Target, a 4Fe-4S Wbl-type domain-containing protein from Streptomyces (possibly one domain of it): MHTAADLLPVPKLDGLTDQQARGATCVWDETPLTATTAIDLGERTATEGRRCFPRACRPCAMRKAMDALLAHNGSCEQCVDDHTQCPTGLGLVRAVREARW

Starting binder, a nanobody, with residues numbered sequentially along the chain: QVQLAESGGGLVQPGGSLRLSCSASGGDLDFPFMGWYRQAPGKQRELVASIQIGGVDTTNYADSVKGRFTISRDNVEKRVYLEMNNLKPEDTAVYYCNALNDYAFYWGQGTQVTVSS

Structure prediction before any mutation:
Amino acid sequence: MHTAADLLPVPKLDGLTDQQARGATCVWDETPLTATTAIDLGERTATEGRRCFPRACRPCAMRKAMDALLAHNGSCEQCVDDHTQCPTGLGLVRAVREARW
Amino acid sequence: QVQLAESGGGLVQPGGSLRLSCSASGGDLDFPFMGWYRQAPGKQRELVASIQIGGVDTTNYADSVKGRFTISRDNVEKRVYLEMNNLKPEDTAVYYCNALNDYAFYWGQGTQVTVSS
């Protein structure tokens, strides 16, 4: 089962700072993160084999989830007709909600 | 449950202006997001303008409408507006209101905007 965070557009791994790659700062705005403030974007492996643990602050996660939803929302026939039948649309709605709280 | 209703569309000459309005009723009207999409014949529905509700509201616009269109909202009346100025023939489309609450997103029925000589 994919988490809602798996739908978010993580930046290229080779462009991350060491702190971003360790999950200590937000991958989008470099805000320092704690367990209660971080959204986990899932472990990734860079081309050279380096394991990365990208995380984001809630404001950035909210913005990225909203942007992804808005892009998907209008281009997906299922979401225009009945979003409850679209796993991607539902996942993005959940990602937005989770980033708000 | 939630219902969105658009108004304000019509026929206008190039360079003209229109103001679209969207009202919401029923259900849970706490919308962290409201926006306007448009769909021209043969094209996918595209985002035109959005307003994200937070500590400070954030607006976004498609590049093709920046500087000409303005989105705003009335949170008390649960309405969102799109002021469209300096309209061009390529703005011709059905315009749809879109809103997101904690449970789902919703579409209105659409209002036709036609920009023609």
């Amino acid at each position: 089962m994919h988490t809602a965070a798996d739908l978010l557009p993580v930046p290229k791994l080779d462009g991350l700072t060491d702190q971003q790659a360790r999950g200590a700062t937000c991958v989008w705005d470099e805000t320092p993160l704690t367990a209660t403030t971080a959204i986990d974007l899932g472990e990734r492996t860079a081309t050279e084999g380096r394991r990365c643990f990208p995380r984001a602050c809630r404001p950035c996660a909210m913005r990225k989830a909203m942007d992804a939803l808005l892009a998907h929302n209008g281009s997906c026939e299922q979401c225009v007709d009945d979003h409850t039948q679209c796993p991607t649309g539902l996942g993005l709605v959940r990602a937005v909600r989770e980033a708000r709280w | 449950q939630v219902q969105l209703a658009e108004s304000g569309g019509g026929l206008v000459q190039p360079g003209g202006s229109l103001r679209l309005s969207c009202s919401a009723s029923g259900g849970d009207l706490d919308f962290p997001f409201m926006g306007w999409y448009r769909q021209a014949p043969g094209k996918q529905r595209e985002l035109v303008a959005s307003i994200q509700i937070g500590g400070v509201d954030t607006t976004n616009y498609a590049d093709s409408v920046k500087g000409r269109f303005t989105i705003s909202r009335d949170n008390v009346e649960k309405r969102v507006y799109l002021e469209m100025n300096n309209l061009k023939p390529e703005d011709t489309a059905v315009y749809y209101c879109n809103a997101l609450n904690d449970y789902a997103f919703y579409w209105g029925q659409g209002t036709q905007v036609t920009v023609s000589s």

Every structure and outcome below is computed, not measured: interfaces are generated by a model, and binding is predicted by scoring them.

### Leu100Arg/Asp102Ile

Computed for Leu100Arg/Asp102Ile: weaker predicted binding to the target. The starting design remains the template. Both residues sit in the binder's CDR3. In the template, Leu100 nestles among the target's Met66, Leu69, Val93 and Val96, while Asp102 forms a salt bridge with the target's Arg100 and lies against Arg97. With both mutations, the model no longer places either side chain reliably. A likely reason is charge: arginine is a poor match for a greasy pocket, and isoleucine cannot pair with Arg100. The two effects can't be separated here.

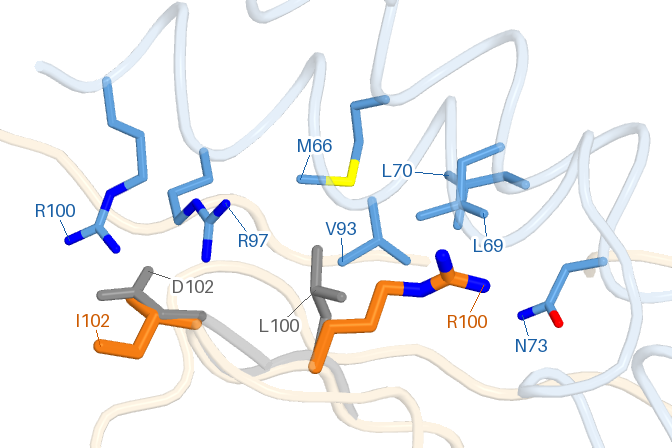
Leu100Arg/Asp102Ile laid onto the earlier design's pose, with the old side chains gray, the new ones orange and target residues including Met66, Leu69, Arg97 and Arg100 blue. Only one of the repeated predictions is pictured each time, with dashes for its possible hydrogen bonds; the text goes by what most predictions agree on, which may be fewer bonds.

### Asp102Phe/Tyr103Phe/Phe105His

Predicted binding is evaluated for Asp102Phe/Tyr103Phe/Phe105His, which neither helps nor hurts it, so the template is unchanged. All three mutations fall in CDR3. Phe102 gives up the salt bridge to the target's Arg100 but lies across Met62, Val96, Arg97 and Arg100, and its backbone hydrogen-bonds to Arg97. Residue 103 makes only marginal contact before and after. His105 keeps the target's Cys79 and His83 but loses Leu69, Asn73 and Val93. Gains and losses probably offset each other: the new aromatic surface at 102 may pay for the lost charge pair and the thinner packing at 105.

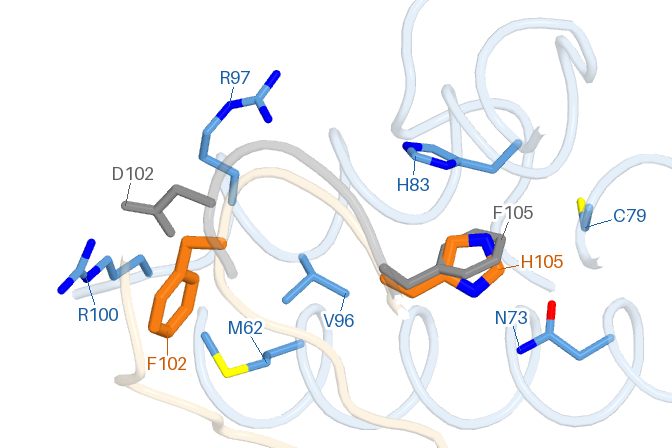
Asp102Phe and Phe105His, shown with target residues including Met62, Cys79, His83, Arg97 and Arg100.

### Asp30Trp/Asp102Glu

With Asp30Trp/Asp102Glu in place, the modelled binder plausibly binds the target worse. The template stays as it is. Asp30, in CDR1, only grazes the target's Arg100, whereas Asp102 pairs with that arginine directly. In the variant, neither new side chain has a dependable position. Glutamate keeps the negative charge, so loss of charge at 102 can't be the explanation. The size of tryptophan at 30 or the extra length of glutamate at 102 may be to blame, but the pair doesn't say which.

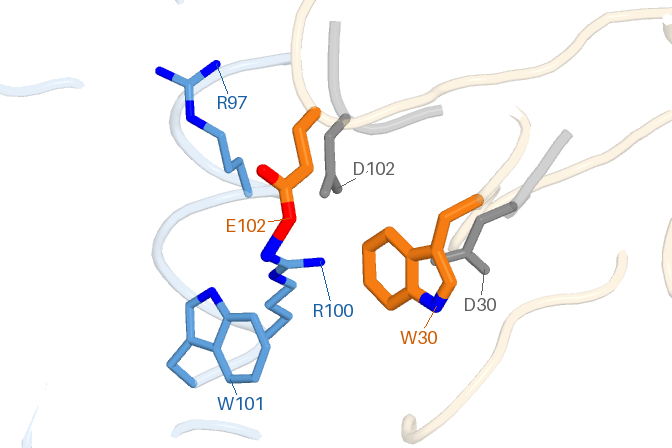
Asp30Trp/Asp102Glu, shown with the target's Arg97, Arg100 and Trp101.

### Phe33Tyr

Computed for Phe33Tyr: tighter predicted binding to the target. This variant becomes the new template. Residue 33 is in CDR1, where phenylalanine rests on the target's Met66 and Leu70. Tyrosine rests on the same two residues, keeping the aromatic ring and adding a polar hydroxyl. The contact lists are identical at this position, so they don't explain the predicted gain.

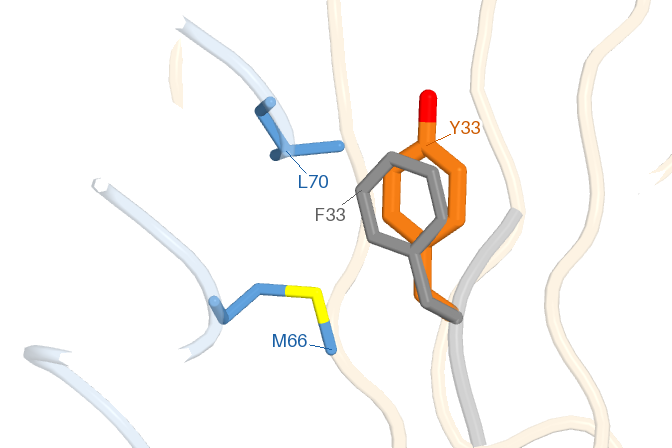
Phe33Tyr, shown with the target's Met66 and Leu70.

### Pro32Ile

Predicted binding is evaluated for Pro32Ile, which leaves it about where it was. The template keeps Pro32. This CDR1 proline lies against the target's Arg100. Isoleucine holds that contact and adds Met66, a sensible partner for an oily side chain. Elsewhere, though, the binder's Asp30 loses a salt bridge with Arg100, Asp102 no longer rests on Arg97, and Ala104 moves off His83. The extra greasy contact and these losses may roughly cancel.

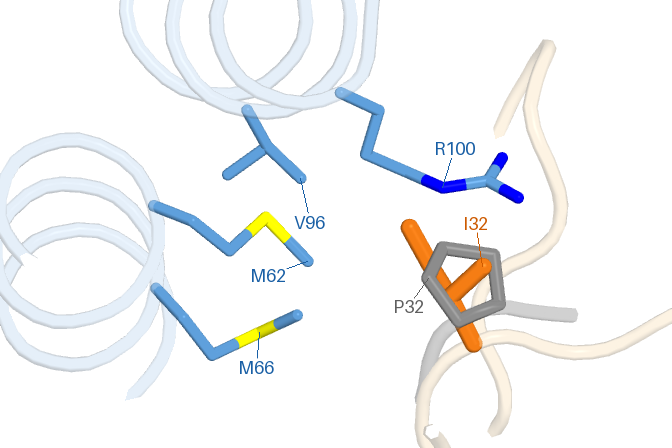
Pro32Ile, shown with the target's Met62, Met66, Val96 and Arg100.

### Pro32Tyr/Gln52Leu

With Pro32Tyr/Gln52Leu in place, the modelled binder plausibly binds the target about the same, and the template doesn't change. Tyr32 keeps the proline's contact with the target's Arg100 and adds Val96. In CDR2, Gln52 only brushes Met62 and Met66; leucine settles more firmly on Met66. Again the binder's Asp30 loses its salt bridge with Arg100. Added nonpolar contact may be balanced by that lost charge pair, though the two mutations aren't tested apart.

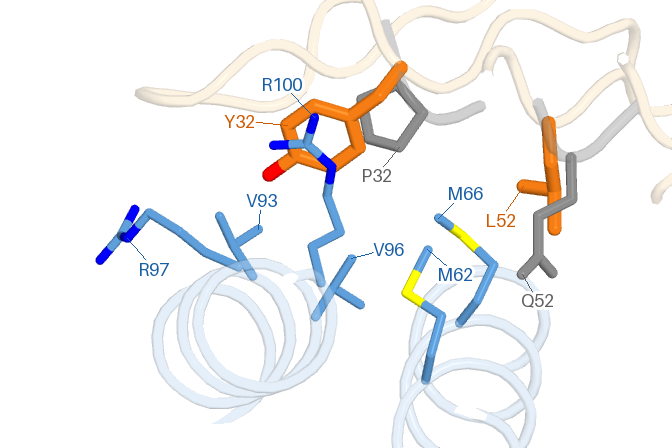
Pro32Tyr/Gln52Leu, shown with target residues including Met62, Met66, Val96 and Arg100.

### Ala104Lys

Computed for Ala104Lys: essentially unaltered predicted binding to the target. The template holds. Ala104 is a small CDR3 residue resting on the target's His83, and lysine rests on the same histidine. The added length and positive charge bring no new listed partner, which fits a neutral prediction.

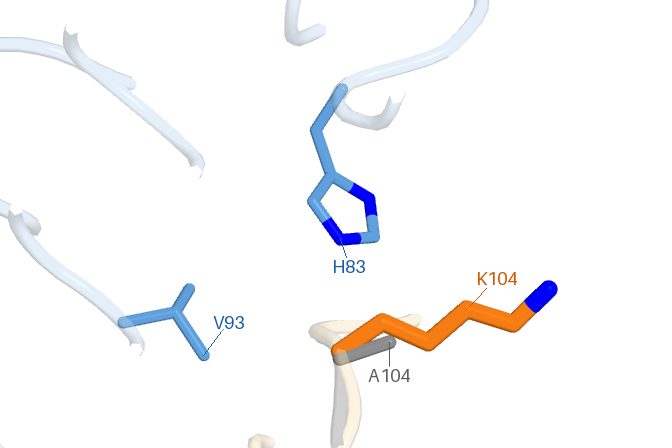
Ala104Lys, shown with the target's His83 and Val93.

### Pro32Ile/Gln52Glu/Tyr103Trp

Predicted binding is evaluated for Pro32Ile/Gln52Glu/Tyr103Trp, which helps it. All three mutations enter the template. Ile32 lies against the target's Arg100, as the proline did. Glu52 replaces a glutamine that only brushed Met62 and Met66, and it forms a salt bridge with the target's Arg63. Trp103 still makes only marginal contact, now near Val93 and Arg97. The binder's Asp30 loses its salt bridge with Arg100.

Pro32Ile alone was predicted neutral, so it is unlikely to account for the gain by itself. The new pairing of opposite charges at 52 is a plausible contributor, but Tyr103Trp isn't separated from it.

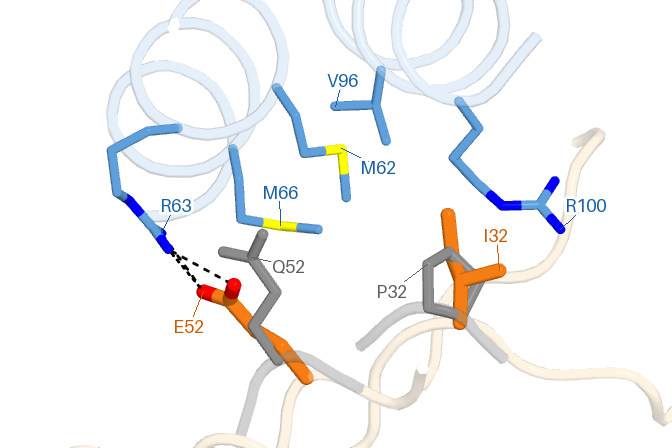
Pro32Ile/Gln52Glu, shown with target residues including Met62, Arg63, Met66 and Arg100.

### Tyr33Asp

With Tyr33Asp in place, the modelled binder plausibly binds the target worse, and the template keeps its tyrosine. Tyr33 now rests on the target's Leu70; the shorter aspartate touches Met66 instead. This is a single mutation, so the predicted loss belongs to it. The likely reason is that a negative charge is poorly suited to a spot lined by Met66 and Leu70.

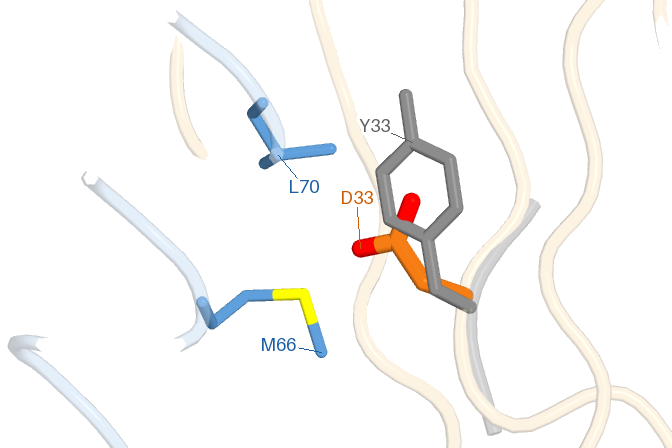
Tyr33Asp, shown with the target's Met66 and Leu70.

### Tyr33Lys/Phe105Trp

Computed for Tyr33Lys/Phe105Trp: much weaker predicted binding to the target. The template is retained. Before the change, Tyr33 covers the target's Leu70, and Phe105 in CDR3 packs against Leu69, Asn73 and Val93. Afterwards, the model can't position either new side chain with confidence. Lysine puts a charge beside greasy residues, and tryptophan is bulkier than the phenylalanine it replaces. Either could be responsible, or both.

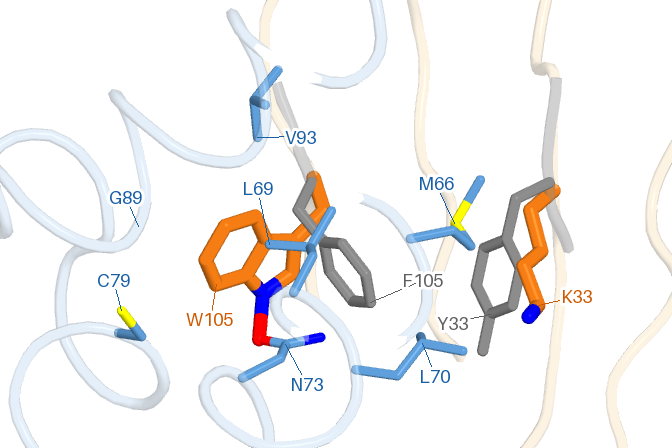
Tyr33Lys/Phe105Trp, shown with target residues including Met66, Leu69, Leu70, Asn73 and Val93.

### Asp102Tyr

Predicted binding is evaluated for Asp102Tyr, which neither helps nor hurts it. The template keeps aspartate. Tyr102 loses the salt bridge to the target's Arg100, but its backbone still hydrogen-bonds to Arg97, and its side chain lies on Arg97 and Trp101. Nearby, the binder's Ile32 also reaches Trp101, and the backbone of Ile53 hydrogen-bonds to Arg100. The new aromatic contact probably makes up for the missing charge pair.

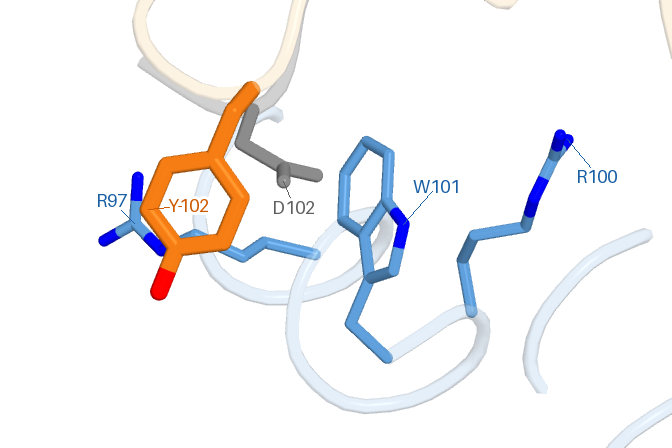
Asp102Tyr, shown with the target's Arg97, Arg100 and Trp101.

### Glu52Trp/Leu100Phe/Ala104Gln

With Glu52Trp/Leu100Phe/Ala104Gln in place, the modelled binder plausibly binds the target worse. The template stands. Trp52 swaps the salt bridge with the target's Arg63 for packing on Met62. Phe100 keeps Met66 and Val93 but loses Leu69. Gln104 stays on His83. The binder's Trp103 gains contact with Val93 and Val96, while its Asp102 loses its contacts with Arg97 and Arg100. The loss of charge pairing to two target arginines is a reasonable explanation, though no single mutation can be singled out.

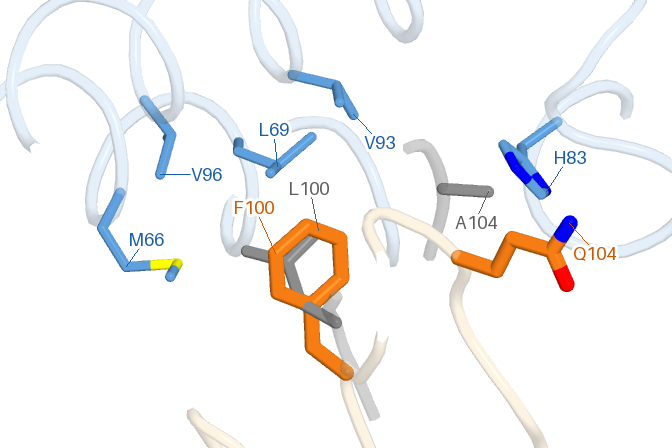
Leu100Phe and Ala104Gln, shown with the target's Met66, Leu69, His83, Val93 and Val96.

### Trp103Leu/Ala104Asp

Computed for Trp103Leu/Ala104Asp: about the same predicted binding to the target. Neither mutation is carried forward. Leu103 has the same faint contact with the target's Val93 and Arg97 as the tryptophan. Asp104 stays on His83 and adds a hydrogen bond to it, while the binder's Asp102 no longer packs on Arg97. The polar gain at 104 may be offset by that loss or by the smaller side chain at 103.

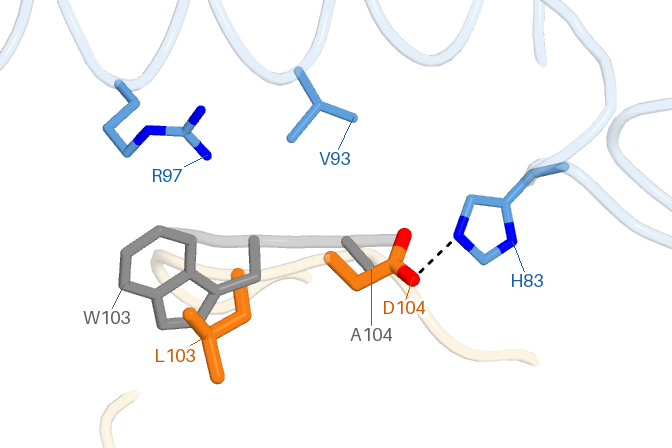
Trp103Leu/Ala104Asp, shown with the target's His83, Val93 and Arg97.

### Ala104Asn/Phe105Leu

Predicted binding is evaluated for Ala104Asn/Phe105Leu, which helps it. The pair joins the template. Asn104 remains on the target's His83 and gains a hydrogen bond to it. Leu105 is smaller than phenylalanine and trades firm packing on Leu69, Asn73 and Val93 for light contact with Asn73, His83 and Val93. The binder's Tyr37 gains a hydrogen bond to Asn73 but leaves Gly74, and Asp102 comes off Arg97.

The polar contacts may help, yet Asp104 also hydrogen-bonded to His83 in a variant predicted neutral. The contacts alone therefore don't settle where the gain comes from.

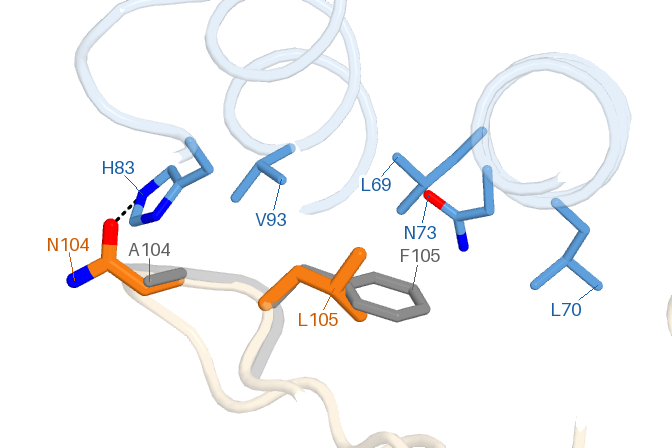
Ala104Asn/Phe105Leu, shown with the target's Leu69, Leu70, Asn73, His83 and Val93.

### Asp28Thr/Tyr33Gln

With Asp28Thr/Tyr33Gln in place, the modelled binder plausibly binds the target better, and both mutations pass into the template. Residue 28, in CDR1, has no steady target contact before or after. At 33, tyrosine's packing on the target's Leu70 gives way to glutamine's packing on Met66. The binder's Tyr37 and Gln44 now pack on Gly74, and Asp102 returns to Arg97, while Arg45 loses a backbone hydrogen bond with Gly74. Glutamine is polar but uncharged, which may be why it suits this spot better than aspartate did. The share due to Asp28Thr is unknown.

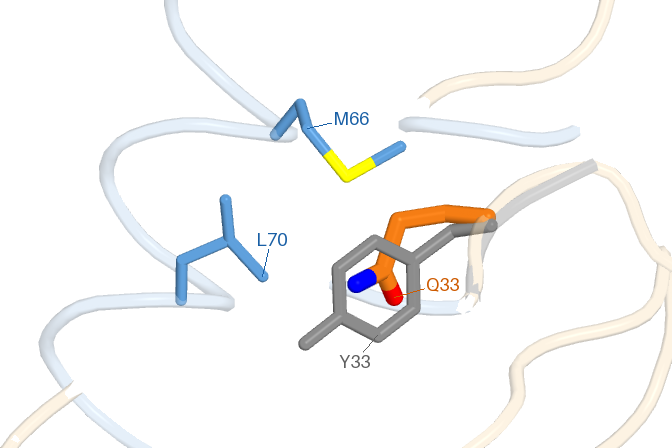
Tyr33Gln, shown with the target's Met66 and Leu70.

### Ile32Leu/Glu52Arg/Leu100Ala

Computed for Ile32Leu/Glu52Arg/Leu100Ala: far weaker predicted binding to the target. The template is unchanged. It has Ile32 against the target's Arg100, Glu52 paired with Arg63, and Leu100 packed on Met66, Leu69 and Val93. None of the three replacements is placed with confidence. Arg52 would set like charge against Arg63, and Ala100 offers much less greasy surface. Both are plausible causes, but the variant doesn't rank them.

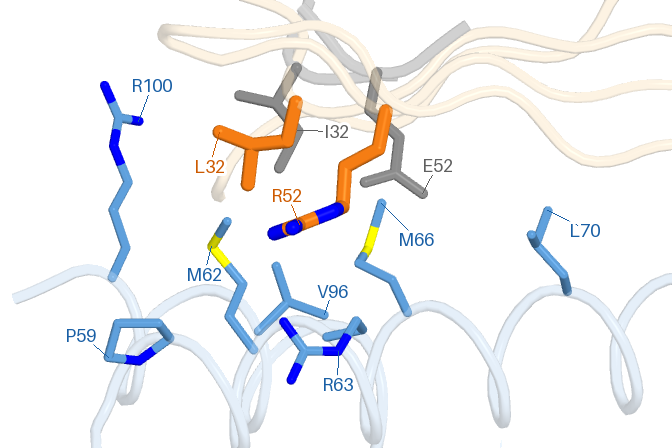
Ile32Leu/Glu52Arg, shown with target residues including Met62, Arg63, Met66 and Arg100.

### Ile32Phe/Ser50Gly

Predicted binding is evaluated for Ile32Phe/Ser50Gly, which hurts it badly. The template keeps Ile32 and Ser50. Ile32 lies against the target's Arg100, while Ser50, in CDR2, barely meets Leu70. Neither replacement has a trustworthy position in the model. Size at 32 is not a sufficient explanation, since tyrosine there was predicted neutral in an earlier background. The contacts leave this result unexplained.

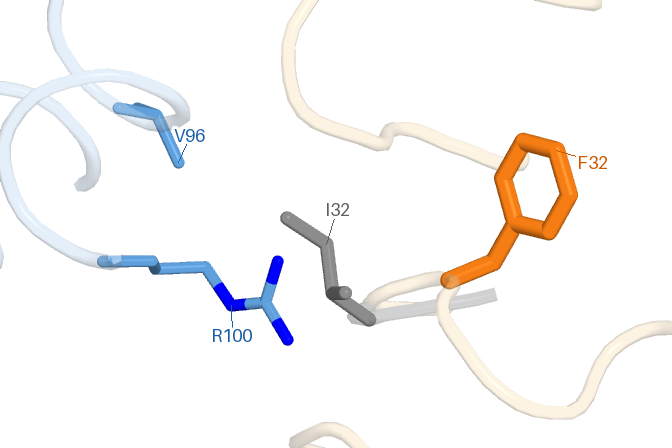
Ile32Phe laid onto the earlier design's pose, shown with the target's Val96 and Arg100.

### The final design

The overall best is the template that emerged from Asp28Thr/Tyr33Gln. It is predicted to bind far better than the starting design, with moderate confidence in its modelled interface. Relative to the start, it carries Asp28Thr, Pro32Ile, Phe33Gln, Gln52Glu, Tyr103Trp, Ala104Asn and Phe105Leu.

Final binder: QVQLAESGGGLVQPGGSLRLSCSASGGTLDFIQMGWYRQAPGKQRELVASIEIGGVDTTNYADSVKGRFTISRDNVEKRVYLEMNNLKPEDTAVYYCNALNDWNLYWGQGTQVTVSS

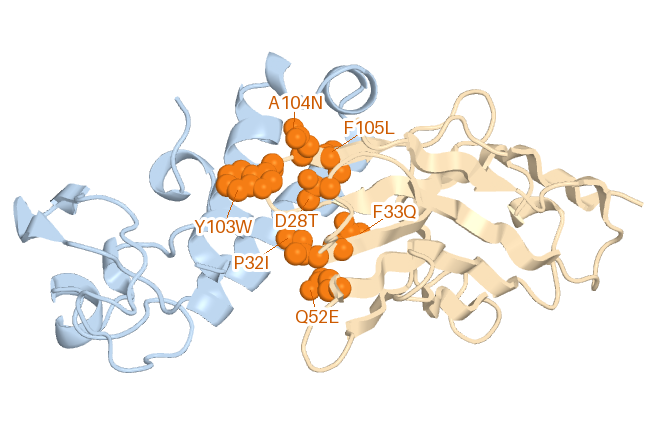
The whole final complex, with the target pale blue, the binder pale orange and the side chains that differ from the start as orange spheres.

### What this target wants from a binder

The predictions favor a greasy anchor ringed by well-placed polar and charged groups. Leu100 is the anchor, packing on the target's Met66, Leu69 and Val93. Arginine, phenylalanine and alanine there all appear in variants predicted worse, though always alongside other mutations.

The target's arginines favor negative partners. Glu52 pairs with Arg63, and its arrival coincides with a predicted gain; arginine or tryptophan there appears only in losing combinations. Asp102 pairs with Arg100, but tyrosine alone is predicted to do as well, so an aromatic side chain is a workable alternative.

Position 33 favors an uncharged side chain with some polarity: tyrosine, then glutamine. Aspartate alone is predicted to hurt, and lysine appears in a much worse pair. At 104, beside the target's His83, asparagine belongs to an improving pair, while lysine alone is neutral. At 105, leucine comes with that same gain, and tryptophan is best avoided. Position 32 accepts isoleucine, but its leucine and phenylalanine replacements come in combinations predicted to fail badly.

The framework matters too. Tyr37, Gln44, Arg45, Leu47 and Trp107 line the target's 70–80 stretch throughout the final model. None was mutated, so keeping them is the cautious choice rather than a tested lesson.